The starting design is a 121-residue nanobody that sits across a helix and a neighboring strand of its target, late endosomal/lysosomal adaptor and MAPK and MTOR activator 5 from Schistosomatidae. All structures and binding outcomes here are computed predictions, not measurements.

Target sequence: METKLLGNLSRVSSNPKVTAVQCIDSDGLCIASHGTVNDQTAGVLSSIYKHAAGIEESSESPVLIIEFESKSSILCEVYGVLTVVHKNQ

Starting nanobody: QVQLQESGGGLVQPGGSLRLSCAASGFTLIDYIMYWVRQAPEKGLEWVSTITARRGTLWYADSVKGRFTVSRDNAKNTLYLQMNSLKPEDAAQYYCAKLAPLRRYTFRLYRGQGTQVTVSS

Structure prediction before any mutation:
Amino acid sequence: METKLLGNLSRVSSNPKVTAVQCIDSDGLCIASHGTVNDQTAGVLSSIYKHAAGIEESSESPVLIIEFESKSSILCEVYGVLTVVHKNQ
Amino acid sequence: QVQLQESGGGLVQPGGSLRLSCAASGFTLIDYIMYWVRQAPEKGLEWVSTITARRGTLWYADSVKGRFTVSRDNAKNTLYLQMNSLKPEDAAQYYCAKLAPLRRYTFRLYRGQGTQVTVSS
């Protein structure tokens, strides 16, 4: 599990626009990361995503895009883990 | 054109109250999940509250539960954040934000320009 997760993080992080990638568990805790991340934001991102996902009565996990200043964050959940990709716009 | 305009911020003493407004135009507020978020100078964004489309189910961050109340006026297409018992740690730029579909299964969070809340004696 951890080995596949770390390998996937490295593959995503090879994209030159990507500045960081982080994985967040259901409690809002950052459990893996690559690049420079602000650990304080993991709980915030988890809360925003959880409410978006929990209200839509779809079996599909949504993709959420948050743009702030010159940065974009792309959030998606796979197998109960929230993956956040931070990139330059 | 879709817009969110926050207002009602200002300077208040600890223990005081403010009511923030978020006027929405170009869309019907009740049809969308809306958020209140805030940003303090030394922190990134902090989630404050969520209100669901239609039904209006509410969630609050633990740090504001019992002190902050979200409401909607659908006739005015306006979202409100009533802030009571304000603390210095509540000082921040406050934003309302709309969760909008971009395409199938993909959503984008749109926010307004924000309104500043300052808490000092």

Numbering runs sequentially along each chain and follows no antibody scheme. The binder's CDR3 lies along the strand, with Y105, F107 and L109 making backbone hydrogen bonds to target V63 and I65. Binder I33 and Y35 (CDR1), W47 (framework), and T50 and W59 (CDR2) cover the target helix from S47 to I55, while several framework side chains gather around target F68. Each variant is built on, and compared with, the best design so far, which I call the incumbent.

For the F107->Y variant, predicted binding strength grows. The phenylalanine in CDR3 rests against target P62 and pairs its backbone with V63 and I65. Tyrosine keeps all of that, adds packing against target I55 and L64, and hydrogen bonds to E56. The added hydroxyl probably suits a spot where hydrophobic surface borders an acidic residue. Binder Y35 gives up its bond to the target A52 backbone, but the replacement is carried forward.

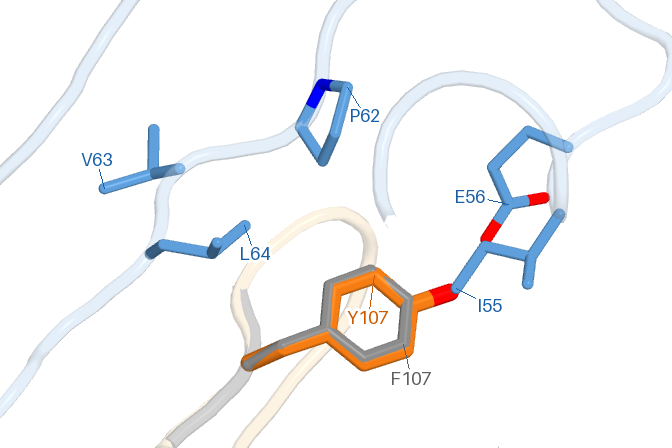
F107->Y beside target I55, E56, P62 and L64, with the old side chain in gray, the new one in orange and target residues in blue. Each close-up shows one of several predicted models, with close polar atoms joined by dashes; the discussion ignores those that don't recur across predictions.

With Y35->I, the modeled complex is likely far looser than the incumbent's. This CDR1 tyrosine lies against target I48 and hydrogen bonds to its backbone. With isoleucine, the binder cannot be placed reliably, so there are no new contacts to inspect. My inference is that a short, branched side chain lacks both the reach and the hydroxyl to engage the helix. Y35 stays.

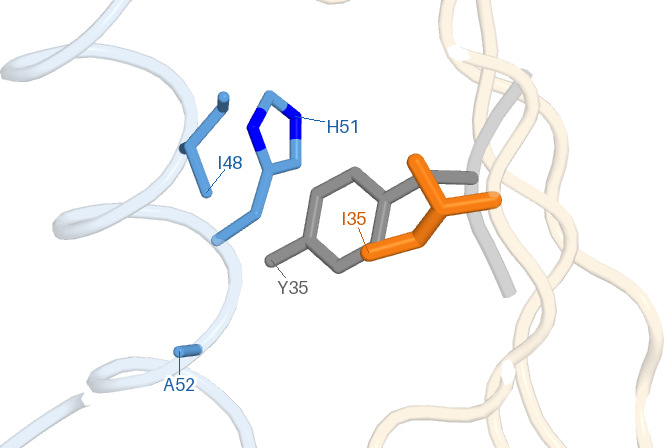
Y35->I with target I48, H51 and A52.

Were the binder to take on L109->F, the expected result would be improved binding. Leucine at this CDR3 position touches target I66 and pairs its backbone with I65. Phenylalanine reaches target V44 and I48 on the helix and F68 on the strand, and its backbone bond moves to E67 as the binder shifts. The larger ring plausibly fills the space between helix and strand better. Binder Y35 also gains hydrogen bonds to target S47, and binder I33 trades target I55 for H51, though binder L45 and W47 lose some packing. F109 joins Y107 in the incumbent.

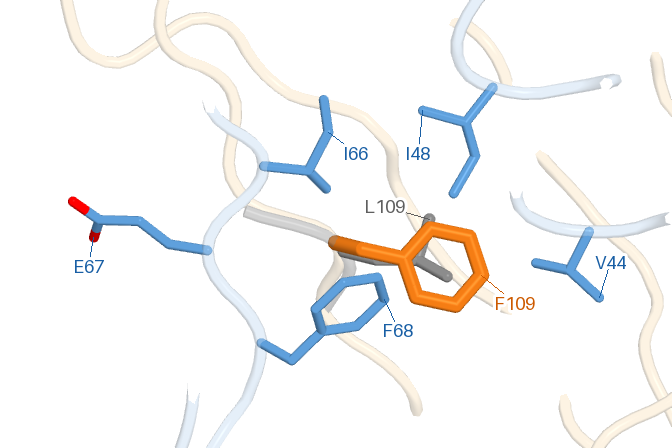
L109->F among target V44, I48, I66, E67 and F68, with the old binder overlaid on the new pose.

The P101->R variant is predicted to associate with the target more readily than the incumbent. Proline here in CDR3 makes no lasting contact, whereas arginine forms a salt bridge with target E56, in the loop after the helix. Charge pairing is the likely benefit, and it seems to outweigh the contacts lost nearby: binder L102 and R103 let go of target E67, and binder R104 of target S58. Binder R108 now leans on E67. R101 is kept along with Y107 and F109.

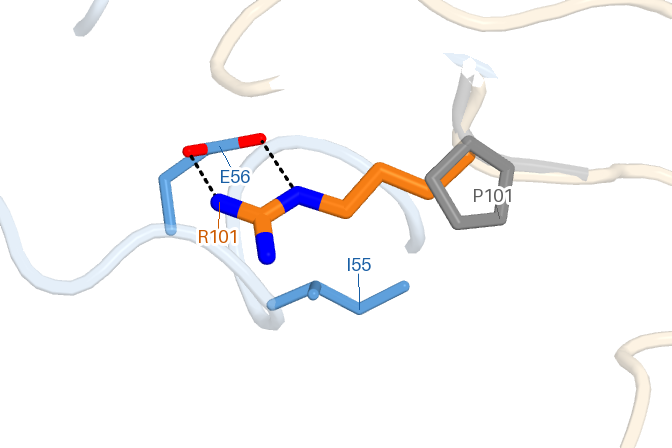
P101->R with target I55 and E56.

Modeled on this updated incumbent, Y35->I appears to impair binding severely. The tyrosine now packs against target S47 and I48 and hydrogen bonds to both backbones and to the serine side chain. Isoleucine again leaves the binder without a dependable placement. The gains in CDR3 apparently cannot make up for losing this hold on the helix, so the incumbent stands.

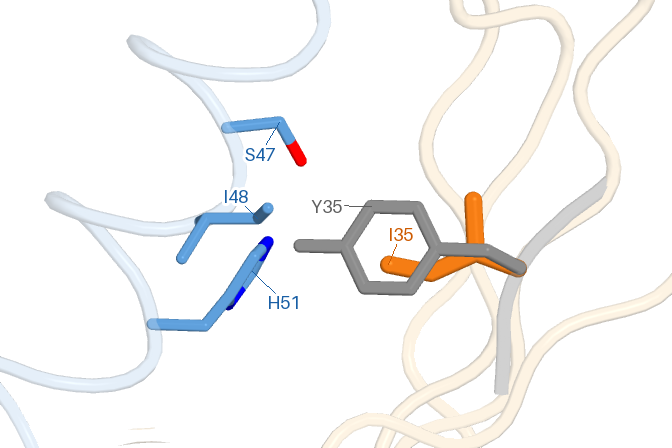
Y35->I overlaid on the earlier design's pose, with target S47, I48 and H51.

R108->Y makes the binder bind worse in the prediction. The CDR3 arginine rests on target E67; tyrosine touches both I65 and E67 and hydrogen bonds to the latter. Locally that looks richer, but the binder shifts. Its framework gains packing on target F68 and H51, while Y35 loses part of its hold on target S47 and binder G44 loses its bond to target Q40. Those losses, or the removal of a positive charge beside a glutamate, may be the cost. R108 is retained.

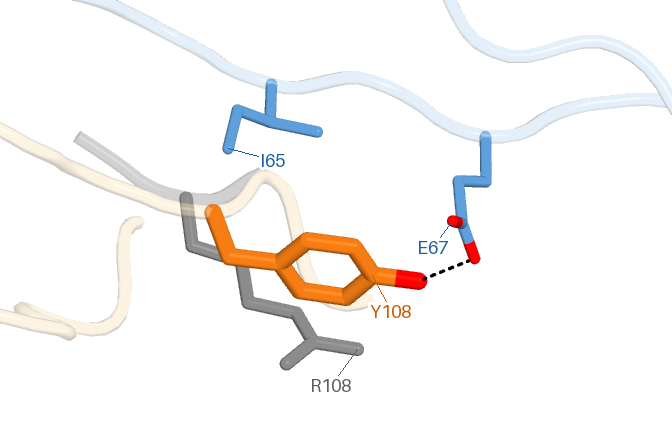
R108->Y with target I65 and E67, the old binder overlaid on the new pose.

For W59->Q, computed binding strength shrinks sharply. The CDR2 tryptophan lies against target K50 and H51 on the helix, whereas glutamine only grazes H51. Binder Y35 and W47 also lose packing against target S47, and a few new contacts elsewhere do not compensate. A broad aromatic face probably covers these lysine and histidine side chains in a way that a slim amide cannot. The replacement is dropped.

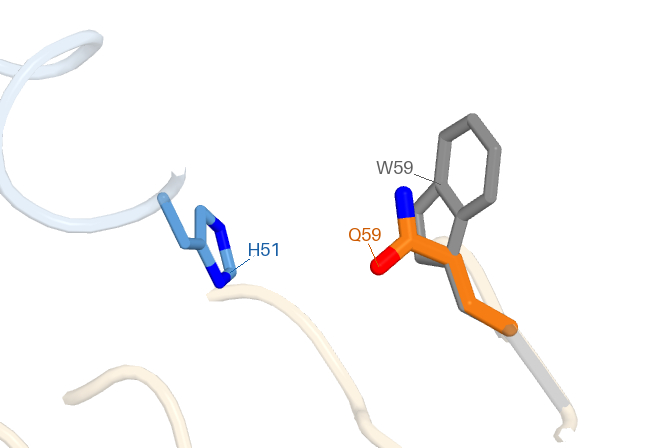
W59->Q with target H51, the old binder overlaid on the new pose.

The complex bearing Y105->P is predicted to be much looser than the incumbent's. In CDR3, Y105 packs against target E56, P62 and L64, and its backbone hydrogen bonds to E56 and I65. No trustworthy arrangement emerges for the proline variant. Proline removes the aromatic ring, has no backbone NH to donate and restricts the chain's shape, any of which could disrupt pairing with the target strand. Y105 stays.

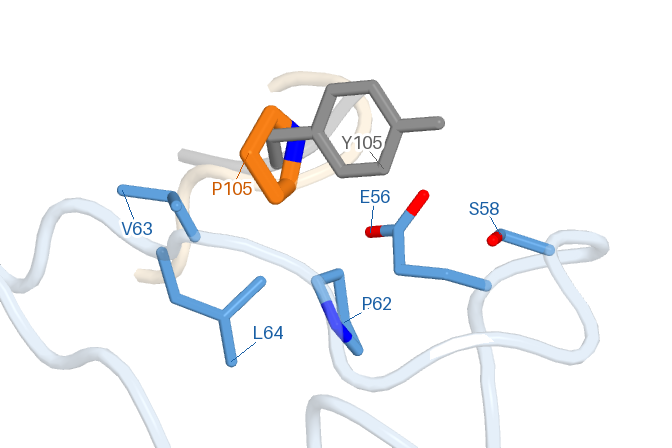
Y105->P overlaid on the earlier design's pose, with target E56, S58, P62, V63 and L64.

If the binder took on I33->Q, we would expect a loss of binding. Isoleucine in CDR1 touches target H51, and glutamine keeps that contact while adding a hydrogen bond to it. Binder L45 gains a backbone bond to target T41, but Y35 loosens on target S47 and binder G44 loses target Q40. A new hydrogen bond need not be a net gain: it may not repay the cost of stripping water from the amide and disturbing neighboring contacts. The incumbent keeps I33.

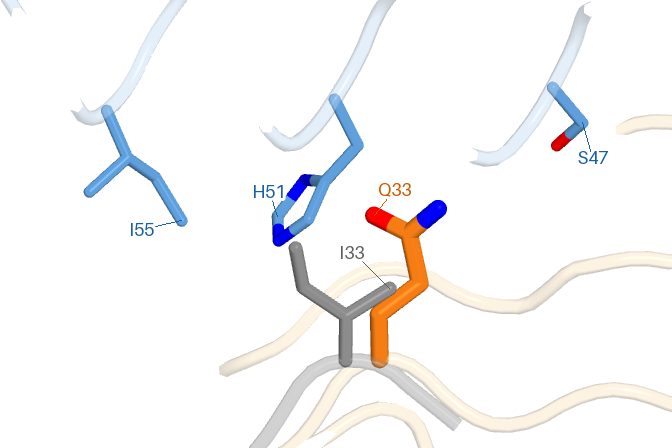
I33->Q with target S47, H51 and I55.

The R101->G variant is computed to associate far less readily than the incumbent. Glycine removes the side chain that forms the salt bridge to target E56, and the binder's position becomes uncertain. Loss of the charge pair is the simplest explanation, perhaps compounded by a more flexible CDR3. R101 remains.

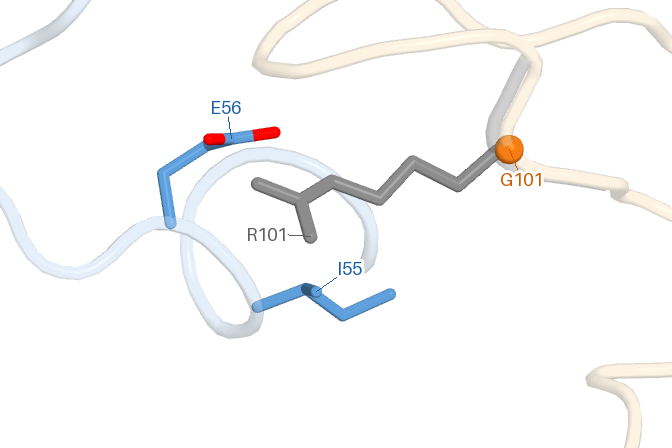
R101->G overlaid on the earlier design's pose, with target I55 and E56.

When Y107->K is modeled, it appears to impair binding greatly. In the incumbent, this tyrosine nestles among target A52, I55, E56 and I66, hydrogen bonds to E56 and the A52 backbone, and pairs its own backbone with I65 and E67. The lysine variant has no reliable docking. Although lysine could in principle pair with E56, this partly hydrophobic site seems to need an aromatic ring. Y107 is retained.

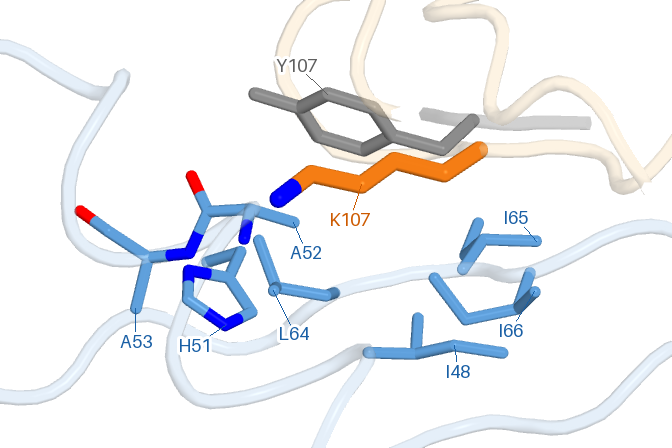
Y107->K overlaid on the earlier design's pose, with target residues including I48, A52, L64 and I66.

Y35->R makes the nanobody a much poorer binder, according to the prediction. Tyrosine supplies both packing and hydrogen bonds at target S47 and I48, while arginine yields no well-defined complex. Arginine has length and hydrogen bond donors, but its flexibility and charge probably fit badly against I48. The incumbent is unchanged.

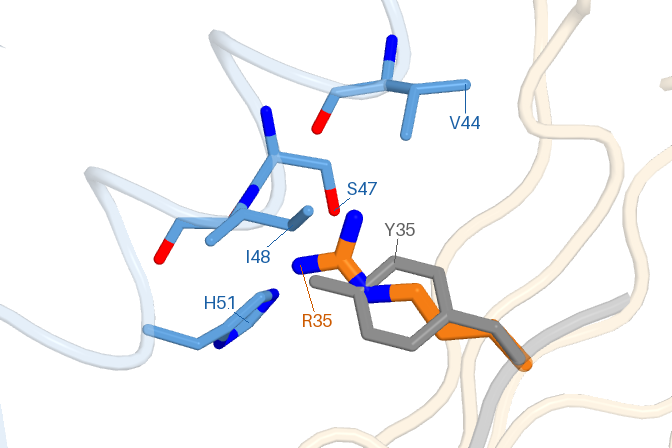
Y35->R overlaid on the earlier design's pose, with target V44, S47, I48 and H51.

For the R101->L variant, predicted binding strength falls steeply. The salt bridge to target E56 disappears, and leucine finds no consistent partner. The binder shifts, gaining framework packing on target F68 and I48 but losing contacts at S47 and Q40. Since proline, glycine and leucine all trail arginine, its advantage likely comes from the charge, and not merely from bulk or from removing proline. R101 stays.

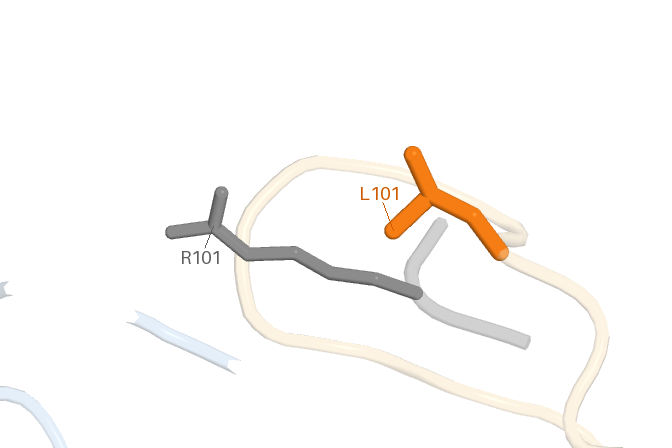
R101->L with the old binder overlaid on the new pose and no target residue close enough to draw.

With L99->W, the computed complex is likely looser than the incumbent's. This CDR3 leucine touches target I48, whereas tryptophan spreads over A52, I55, L64 and I66. The binder moves, and despite added packing at target F68 and E60, it loses contacts at S47 and Q40. The big ring may be crowding a region that binder Y107 already occupies, so touching more residues need not mean a better fit. L99 is kept.

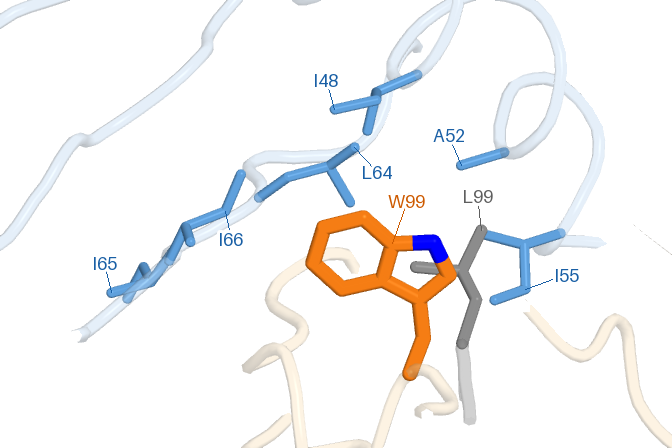
L99->W among target I48, A52, I55, L64 and I66, with the old binder overlaid on the new pose.

Were the binder to carry Y35->G, the predicted result would be a large loss of binding. Glycine maintains no contact where tyrosine holds target S47 and I48. As the binder shifts, its W47, W59 and G44 also lose target S47, K50 and Q40, respectively. This suggests that Y35 helps position the whole face against the helix. The replacement is not kept.

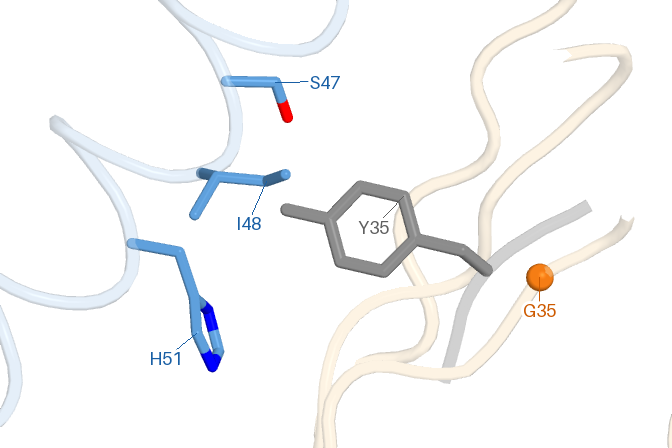
Y35->G with target S47, I48 and H51.

Y35->H is predicted to make the design bind far worse. Histidine only brushes target H51, reproducing none of tyrosine's contacts with S47 and I48, and binder G44 loses its bond to target Q40. A polar aromatic ring is apparently not enough; the site seems to need tyrosine's longer reach and terminal hydroxyl. Y35 stays.

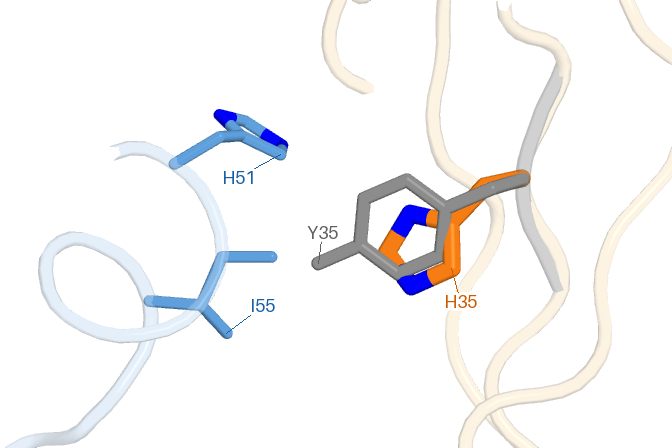
Y35->H with target H51 and I55, the old binder overlaid on the new pose.

The best design in the series is P101->R/F107->Y/L109->F, which is predicted to bind far better than the start.

Its sequence: QVQLQESGGGLVQPGGSLRLSCAASGFTLIDYIMYWVRQAPEKGLEWVSTITARRGTLWYADSVKGRFTVSRDNAKNTLYLQMNSLKPEDAAQYYCAKLARLRRYTYRFYRGQGTQVTVSS

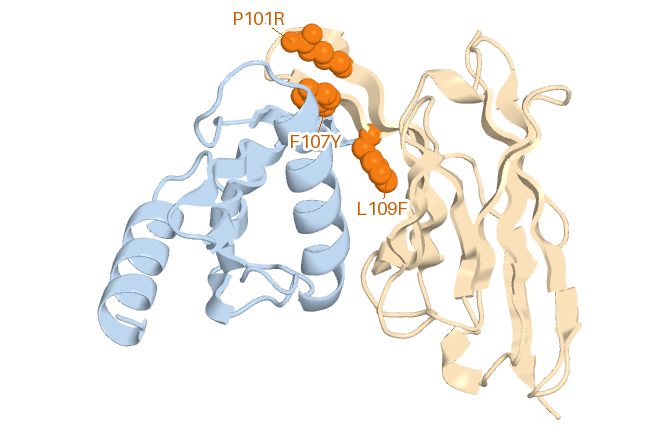
The whole P101->R/F107->Y/L109->F complex, with the target in pale blue, the binder in pale orange and the side chains that differ from the start as orange spheres.

Against this target, the predictions favor a binder that holds the strand, the helix and the acidic loop between them together. Along the strand, they favor CDR3 backbone pairing with target I65 and E67, backed by aromatic side chains: Y105 against target P62 and L64, Y107 combining packing with hydrogen bonds at target A52 and E56, and F109 bridging target I48 and F68. On the helix, they favor binder Y35 at target S47 and I48, and the broad ring of W59 over target K50 and H51. Near the glutamates they favor arginine, above all binder R101 at target E56 and, less strongly, R108 beside target E67.

The largest predicted penalties come from replacing Y35, removing the rings at binder positions 59 or 107, putting proline at 105, or losing the charge at 101. Medium-sized hydrophobic side chains are preferred over the alternatives tried at 33 and 99, and extra local contacts are best avoided when they come at the expense of the binder's hold on the helix.